# Redesigning a minibinder against Helicobacter RbfA

The surface that the binder covers on RbfA, the 30S ribosome-binding factor of Helicobacter, consists of helical faces and an adjoining loop, where charged side chains border nonpolar ones. The binder is a 63-residue miniprotein with three helices. Every structure and outcome described here is computed, and none is measured.

Target sequence: MQSRVIQQKREAFLKEIINEVFSSLHNEELNTLEIVDVRCSRGKYSAKIFIEASRLSKTQKQNIQKEFKRAKPFIQSSILHASKWFNAPKLILCFDSALQRQNKLDMIFAQISSERDDKGIA

Starting binder: NEELIAELRYFIRFQRKVGKIHNRVSEDMSGEEKAEFYRLFAEEREKELKIAEELLARLEAEQ

Predicted starting complex, target first:
């Protein structure tokens, strides 16, 4: 059983490796993605990759998923070679809604402290 | 050939970056935990990197 420190460092290492793999891709729809977090499942050999999505349309998200599906075998192979995982991890892209919550709070705070000029946008 | 040399250069460049990431991530670990982390995630990769570097050097000398 690995210690909590080793498990924590393993996750940090995987975050950095996944960032490097994505930035090294030739596909501009993938190599420009901002990865905000990576979370590994316990014992299930999967990793959720959280993508900053506040400026991505529904169509852009769909296209990113399509391109990711095509690139996934290469991405998994690169991670396996870098991390020496026994099995290639299952990779799941998640578009991060946490930034949407923060943006909602910022908009509410702005309404309290200033004019209501932007009511028509919401 | 040129294609193999290009692929080896890419592999080596990528693995060197991985090595830097490993060192940064592990730099504040205790000695025993750091050694275990190295064994789990770096030791075999460094052996493979050395082999790849030696192969590239031989192929480039043959050009």
């Amino acid at each position: 059983m690995q210690s909590r420190v080793i498990q924590q460092k393993r996750e940090a290492f995987l975050k950095e490796i996944i960032n490097e793999v994505f930035s090294s891709l030739h596909n501009e729809e993938l190599n420009t993605l901002e990865i905000v977090d990576v979370r590994c499942s316990r014992g299930k050999y999967s990793a959720k990759i959280f993508i900053e999505a506040s400026r991505l349309s529904k169509t852009q998200k769909q296209n990113i998923q399509k391109e990711f599906k095509r690139a996934k075998p290469f991405i998994q192979s690169s991670i396996l070679h870098a991390s020496k995982w026994f099995n290639a991890p299952k990779l799941i892209l998640c578009f991060d809604s946490a930034l949407q919550r923060q943006n909602k709070l910022d908009m509410i705070f702005a309404q309290i402290s200033s004019e209501r000029d932007d009511k028509g946008i919401a | 050939n040129e294609e193999l040399i290009a692929e080896l250069r890419y592999f080596i460049r990528f693995q060197r970056k991985v090595g830097k990431i490993h060192n940064r991530v592990s730099e504040d670990m205790s000695g025993e935990e750091k050694a275990e982390f190295y064994r789990l995630f770096a030791e075999e990769r460094e052996k493979e990197l050395k082999i790849a570097e030696e192969l590239l050097a031989r192929l480039e000398a043959e050009q």

Initially, binder helix 1 lies across target F13, I17, V21 and A82, while binder K17, R24, D28 and E48 form salt bridges with target E20, E16, K9 and K84, respectively. Each trial edits the parent, the best binder so far.

## Trial 1: F37A+R39G

Binder F37, in helix 2, rests against target K9 and F13, while loop residue R39 has no lasting contact. According to the prediction, F37A+R39G makes the binder worse at holding the target. No reliable binding arrangement emerges, perhaps because alanine leaves target F13 without an aromatic neighbour.

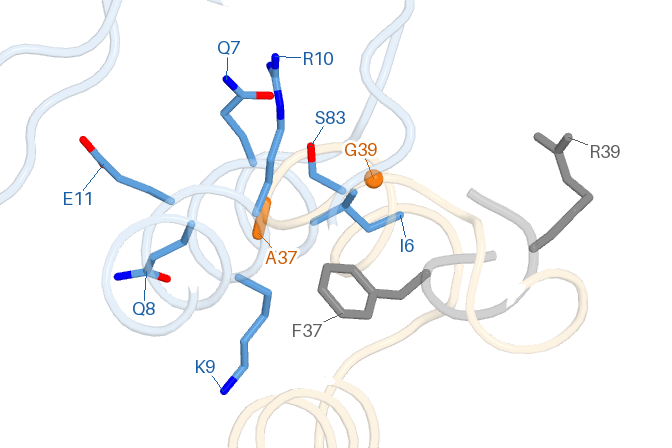
F37A+R39G overlaid on the parent's pose near target I6, K9 and R10, with old side chains gray, new ones orange and target residues blue. Throughout, dashed lines are the polar contacts of just the one model drawn; the text follows the consensus of the predictions, so the two can differ.

## Trial 2: F14H+K17R

In helix 1, binder F14 touches target E20, V21 and A82, and binder K17 pairs with target E20. For complex formation, the predicted consequence of F14H+K17R is a large loss. The variant cannot be placed confidently. Arginine keeps the charge, so polar histidine in a largely nonpolar site is the likelier cause.

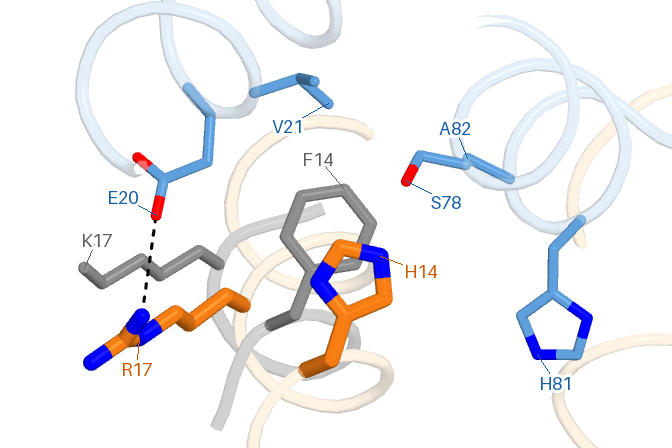
F14H+K17R near target E20, V21 and A82.

## Trial 3: Y10N+E36D

Binder Y10 in helix 1 meets target F74, and binder E36 in helix 2 meets target I6. The Y10N+E36D variant's predicted binding is on par with the parent's, and the parent is kept. N10 loses contact and D36 only grazes target I6, while binder F41 and R45 reach target W85 and A82. The original contacts may be dispensable, or the new ones may compensate.

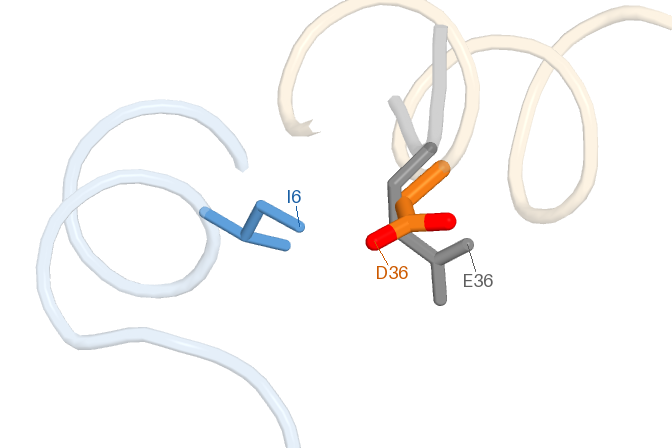
E36D beside target I6.

## Trial 4: F37A+Y38F+R39G

Binder F37 lies against target K9 and F13; neither Y38 in helix 2 nor R39 holds a steady contact. According to the prediction, F37A+Y38F+R39G improves the binder's hold, and this variant becomes the parent. F38 now packs against target K9, R10 and F13, while A37 touches target I6 and forms a backbone hydrogen bond with target R10.

Only Y38F separates this variant from trial 1, so it accounts for the turnaround in this background. Without a hydroxyl to bury, the ring can plausibly take over the site that F37 vacates.

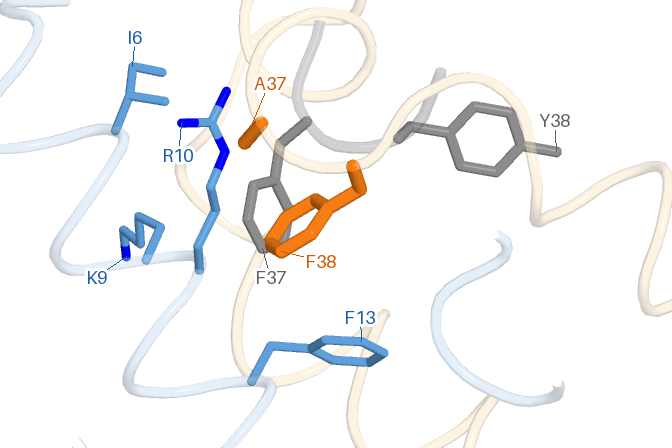
F37A+Y38F near target I6, K9, R10 and F13.

## Trial 5: Y10T+V25F

Binder Y10 touches target F74, and V25, late in helix 1, sits against target K9, A12 and F13. The computed consequence of Y10T+V25F is a large loss in complex formation. No dependable pose is found. Since trial 3 tolerates a smaller residue at position 10, crowding by F25 is a reasonable suspect.

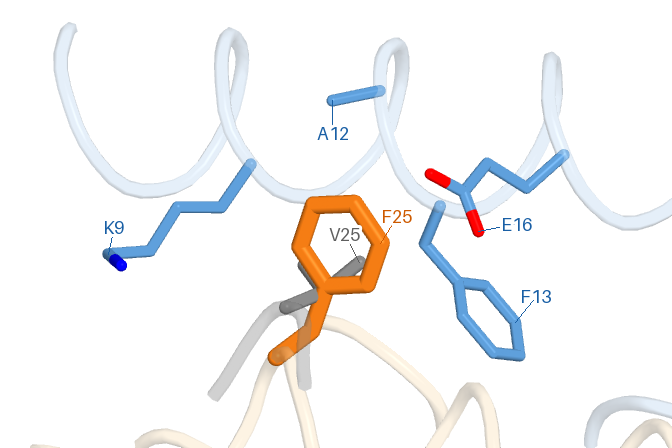
V25F near target K9, A12, F13 and E16.

## Trial 6: Y10D+K17N

Binder Y10 contacts target F74, and binder K17 forms a salt bridge with target E20. For Y10D+K17N, predicted binding is weaker than the parent's. D10 makes no stable contact, N17 offers target E20 a neutral hydrogen bond, and binder F14 loses target S78. Removing a positive charge and adding a negative one probably suits this acidic stretch poorly.

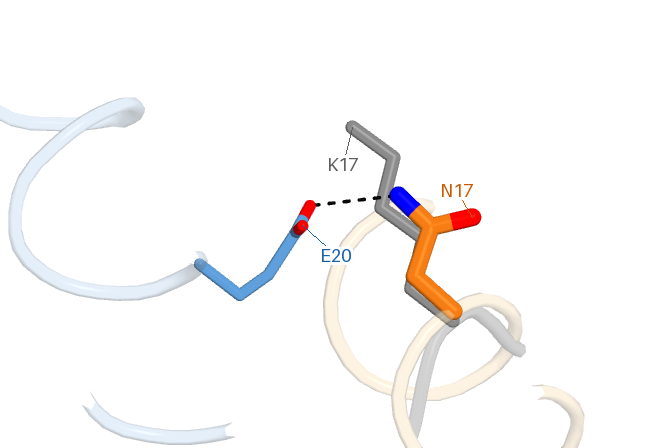
K17N beside target E20.

## Trial 7: G39R+F41S

In the binder loop after helix 2, G39 has no steady partner, whereas F41 lies against target F13 and K84. According to the prediction, G39R+F41S makes the binder much worse at holding the target. Its placement becomes uncertain. The loop may need glycine's flexibility, the ring's packing in this parent, or both.

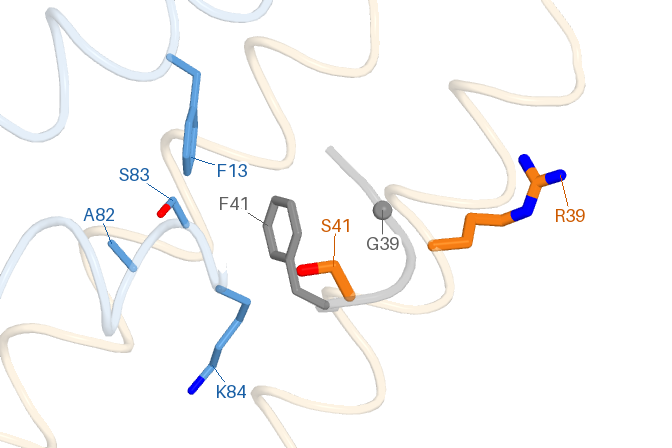
G39R+F41S overlaid on the parent's pose near target F13, S83 and K84.

## Trial 8: V18M+F38L

Binder V18 in helix 1 touches target F13, I17 and A82, and binder F38 touches target K9, R10 and F13. V18M+F38L brings a large predicted loss in complex formation. No convincing complex is obtained, although both replacements are hydrophobic. Shape therefore seems to matter: methionine is longer than valine, and leucine lacks a flat ring.

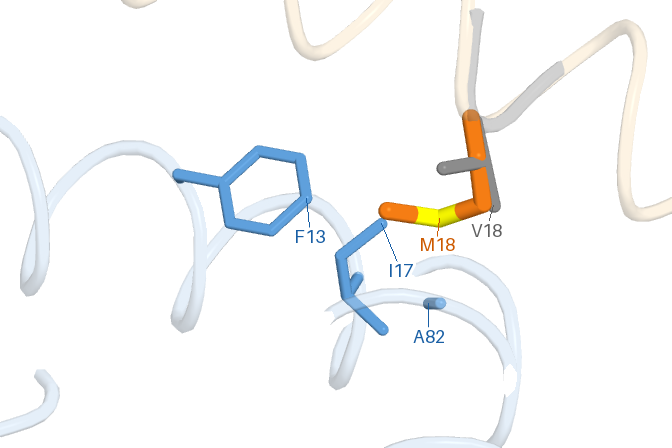
V18M overlaid on the parent's pose near target F13, I17 and A82.

## Trial 9: Y10H+F14M+E44G

Binder Y10 meets target F74, binder F14 spans target E20, V21, S78 and A82, and binder E44 in helix 3 brushes target K84. The Y10H+F14M+E44G variant is expected to bind far more weakly than the parent. Its position on the target is unresolved. As in trial 2, the F14 ring is lost, though glycine could also destabilize helix 3.

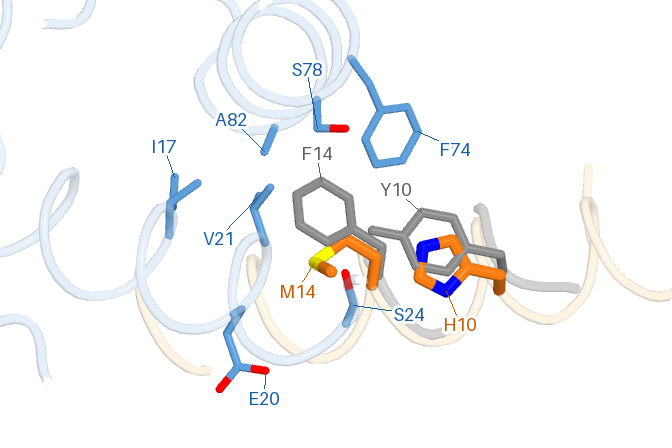
Y10H+F14M near target V21, F74, S78 and A82.

## Trial 10: V25L+L40G

Binder V25 contacts target K9, A12 and F13, while loop residue L40 has no persistent contact in this parent. According to the prediction, V25L+L40G strengthens the binder's hold, and both edits are carried forward. L25 retains target A12 and F13 and the backbone hydrogen bond with target K9.

G40 bonds backbone to backbone with target S83, binder F38 gains a backbone hydrogen bond with target W85, and binder F41 leaves target F13. Glycine may let the two loops fit together, while leucine generally favors a helix more than valine does; their contributions are not separated.

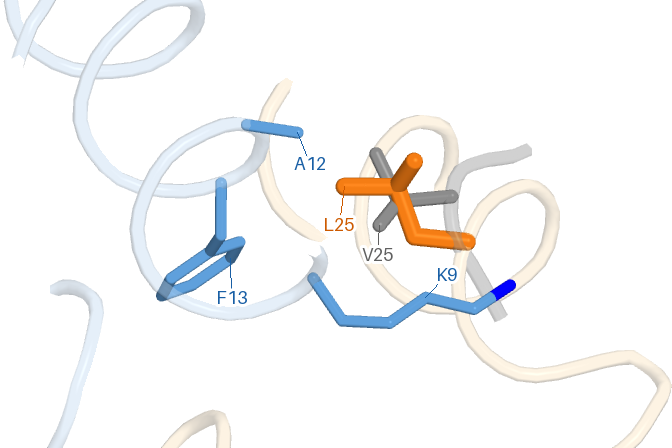
V25L near target K9, A12 and F13.

## Trial 11: Y10R+F14I+F38Y

Binder Y10 now touches target S24 and F74, and F14 covers the patch around target V21 and A82. Binder F38 lies against target K9, R10 and F13. The modelled consequence of Y10R+F14I+F38Y is a large loss in complex formation. No trustworthy pose remains. Restoring the hydroxyl at position 38 fits the contrast between trials 1 and 4, but the other edits may contribute.

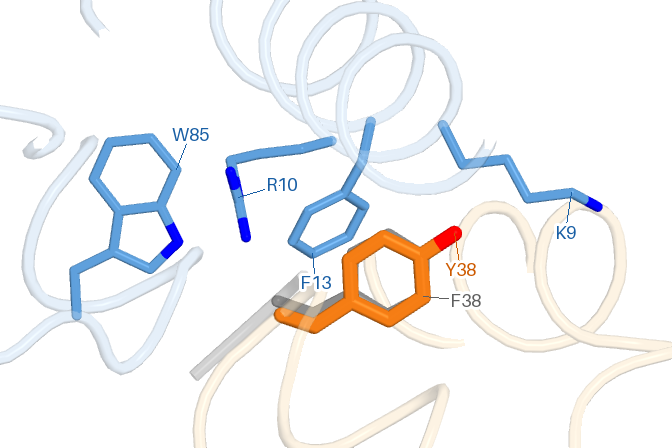
F38Y near target K9, R10, F13 and W85.

## Trial 12: E33M+G39D

Binder E33 in helix 2 hydrogen-bonds to the backbone of target M1 and touches target I6; binder G39 skims target S83, K84 and W85. Predicted binding of E33M+G39D falls far below the parent's. M33 shifts to target Q2 and V5, and D39 touches target W85 and pairs with target K44. However, binder Y10 and F14 lose target F74 and S78, suggesting that the new salt bridge comes with a poorer overall fit.

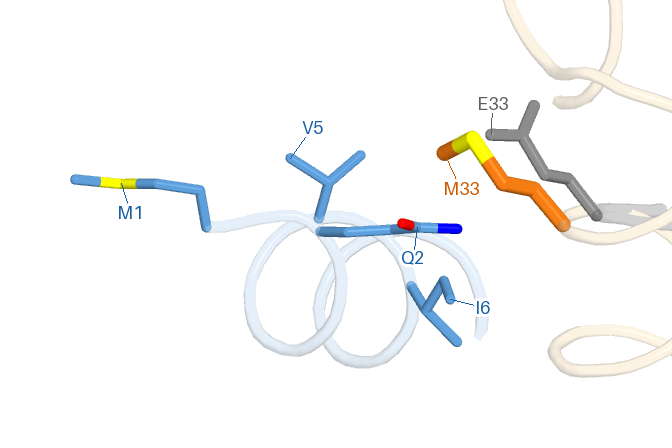
E33M near target M1, Q2, V5 and I6.

## Trial 13: I12V+Q15M+F41S

In helix 1, binder Q15 hydrogen-bonds to the backbone of target H81, while I12 has no steady contact. Neither, by now, does binder F41. According to the prediction, I12V+Q15M+F41S makes the binder better at holding the target, and it becomes the parent.

M15 and binder F11 pack against target H81, and binder R45 against target A82 and K84; V12 and S41 stay unengaged. Nonpolar packing around the histidine ring is a plausible source of the gain. F41S, also present in trial 7, is evidently tolerable here, where the ring has no partner and G39 remains.

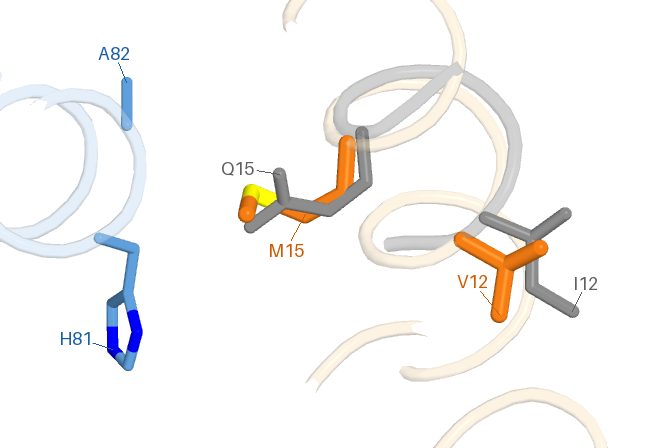
I12V+Q15M near target H81 and A82.

## Trial 14: H22M+R45S

Binder H22 in helix 1 grazes target F13, and binder R45 in helix 3 touches target A82 and K84, hydrogen-bonding to the former's backbone. H22M+R45S makes essentially no predicted difference to complex formation, so the parent stands. M22 packs against target F13 as binder V18 and I21 withdraw from it, and S45 retains only slight contact. Contacts appear to be redistributed without net benefit.

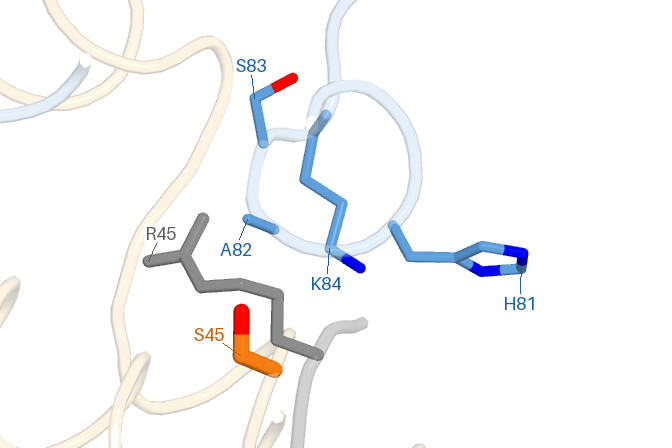
R45S near target H81, A82, S83 and K84.

## Trial 15: V18Y+H22S

Binder V18 sits among target F13, I17 and A82, and binder H22 lightly touches target F13. For V18Y+H22S, predicted binding is far weaker than the parent's. The variant finds no well-defined pose. Tyrosine is probably too large for the valine's space, consistent with trial 8, although H22S cannot be excluded.

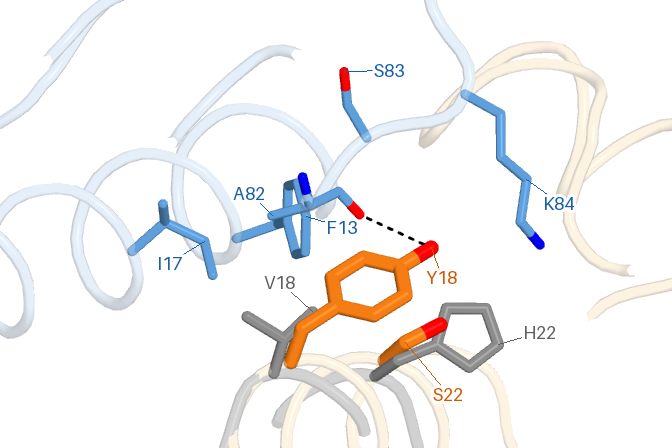
V18Y+H22S near target F13, I17 and A82.

## Trial 16: L25V+A37F

Binder L25 touches target A12 and F13, and binder A37 has a backbone hydrogen bond with target R10. According to the prediction, L25V+A37F, which restores both starting residues, weakens the binder's hold. F37 reaches target I6, K9, R10 and F13, but V25 misses target A12, and binder V18 loses target F13 and I17. A second ring beside F38 may displace helix 1.

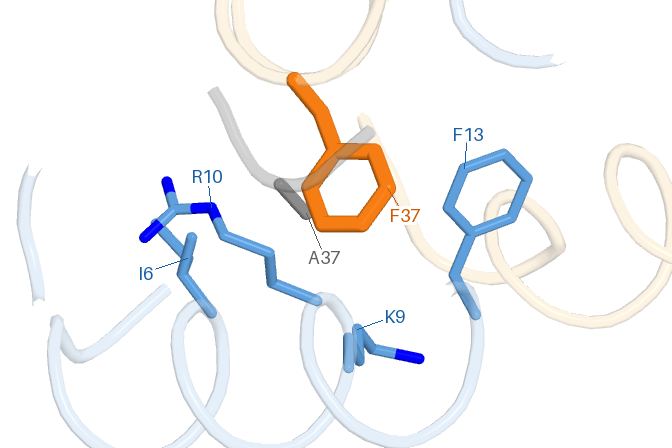
A37F near target I6, K9, R10 and F13.

## Trial 17: G31P+K34Y

Binder G31 and K34, early in helix 2, have no lasting contact with the target. The computed consequence of G31P+K34Y is a gain in complex formation, and both edits are kept. Neither new residue engages the target, so direct contacts do not explain the result.

Elsewhere, binder H22 packs against target F13 as binder V18 and I21 leave it. H22 also hydrogen-bonds to the backbone of target A82, and binder A37 gains a backbone hydrogen bond with target W85. Proline may stiffen the start of the helix.

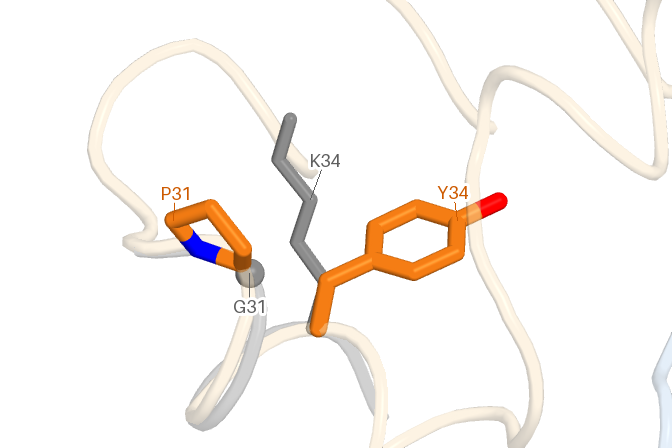
G31P+K34Y, with no target residue close enough to be drawn.

## Trial 18: M29R+E33Q

Binder M29, in the loop before helix 2, rests on target K9, and binder E33 on target I6. The M29R+E33Q variant is predicted to bind far more weakly than the parent. R29 disengages, Q33 only brushes target Q2 and I6, and binder A37 and F38 lose their links to target R10 and K9, respectively. Both edits raise the binder's charge beside these basic residues, making repulsion plausible.

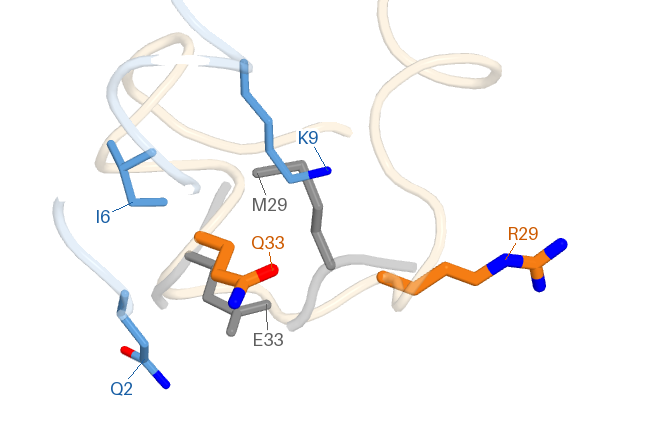
M29R+E33Q near target Q2, I6 and K9, with the parent overlaid on the variant's pose.

## Trial 19: V18A+L25H+E48D

Binder V18 touches target A82, binder L25 touches target A12 and F13, and binder E48 in helix 3 pairs with target K84. According to the prediction, V18A+L25H+E48D makes the binder much worse at holding the target. These contacts survive, and H25 adds a hydrogen bond to target E16, but binder A37 and F38 lose target I6 and K9. Poorer nonpolar packing from alanine and histidine may be responsible, though the contacts explain little of so large a loss.

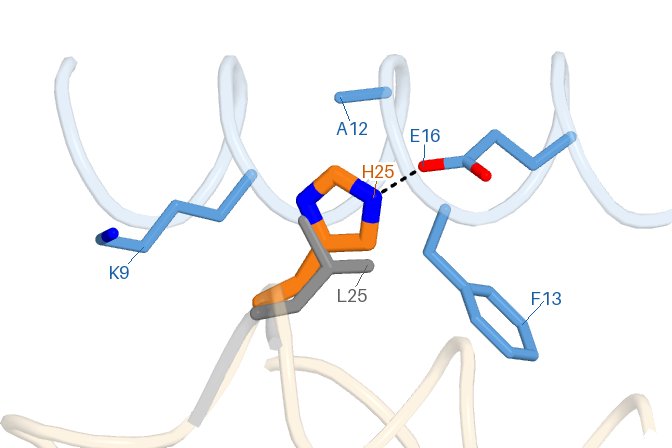
L25H near target K9, A12, F13 and E16.

## The resulting design and what the target favors

The best design is the trial 17 variant, which carries I12V+Q15M+V25L+G31P+K34Y+F37A+Y38F+R39G+L40G+F41S. Its interface is modelled with confidence, and its predicted binding is far better than the starting binder's.

Final binder: NEELIAELRYFVRFMRKVGKIHNRLSEDMSPEEYAEAFGGSAEEREKELKIAEELLARLEAEQ

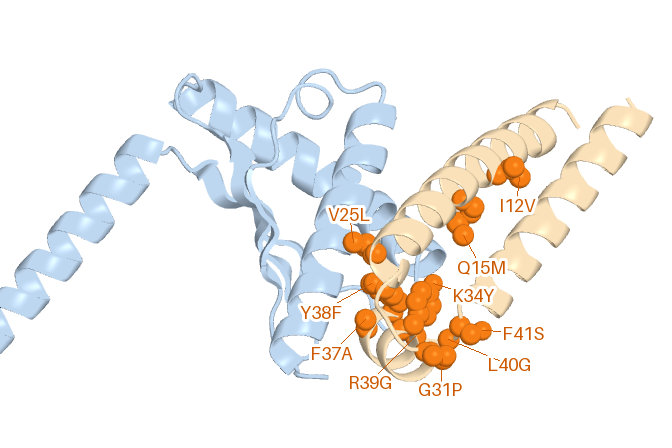
The final complex, with the target pale blue, the binder pale orange and side chains that differ from the start as orange spheres.

The predictions favor closely fitted nonpolar side chains. The clearest case is binder F38 against target K9 and F13, with a small residue beside it at position 37. Along helix 1, they favor binder F14 and a compact V18 near target A82, L25 over target A12 and F13, and M15 against target H81. Glycines at binder positions 39 and 40 appear to suit the approach to the target loop, and P31 and Y34 seem to help indirectly, alone or together.

Around this core, the favored design keeps binder K17 and R24 opposite target E20 and E16, and binder D28 and E48 opposite target K9 and K84. Binder positions 10, 22, 36 and 45 tolerate some change.

The predictions argue against replacing binder F14 or F38, enlarging position 18, placing a ring at 25 or a charge at 39, and adding positive charge near target K9 and R10. Most of these preferences are inferred from combined edits, and all remain untested by experiment.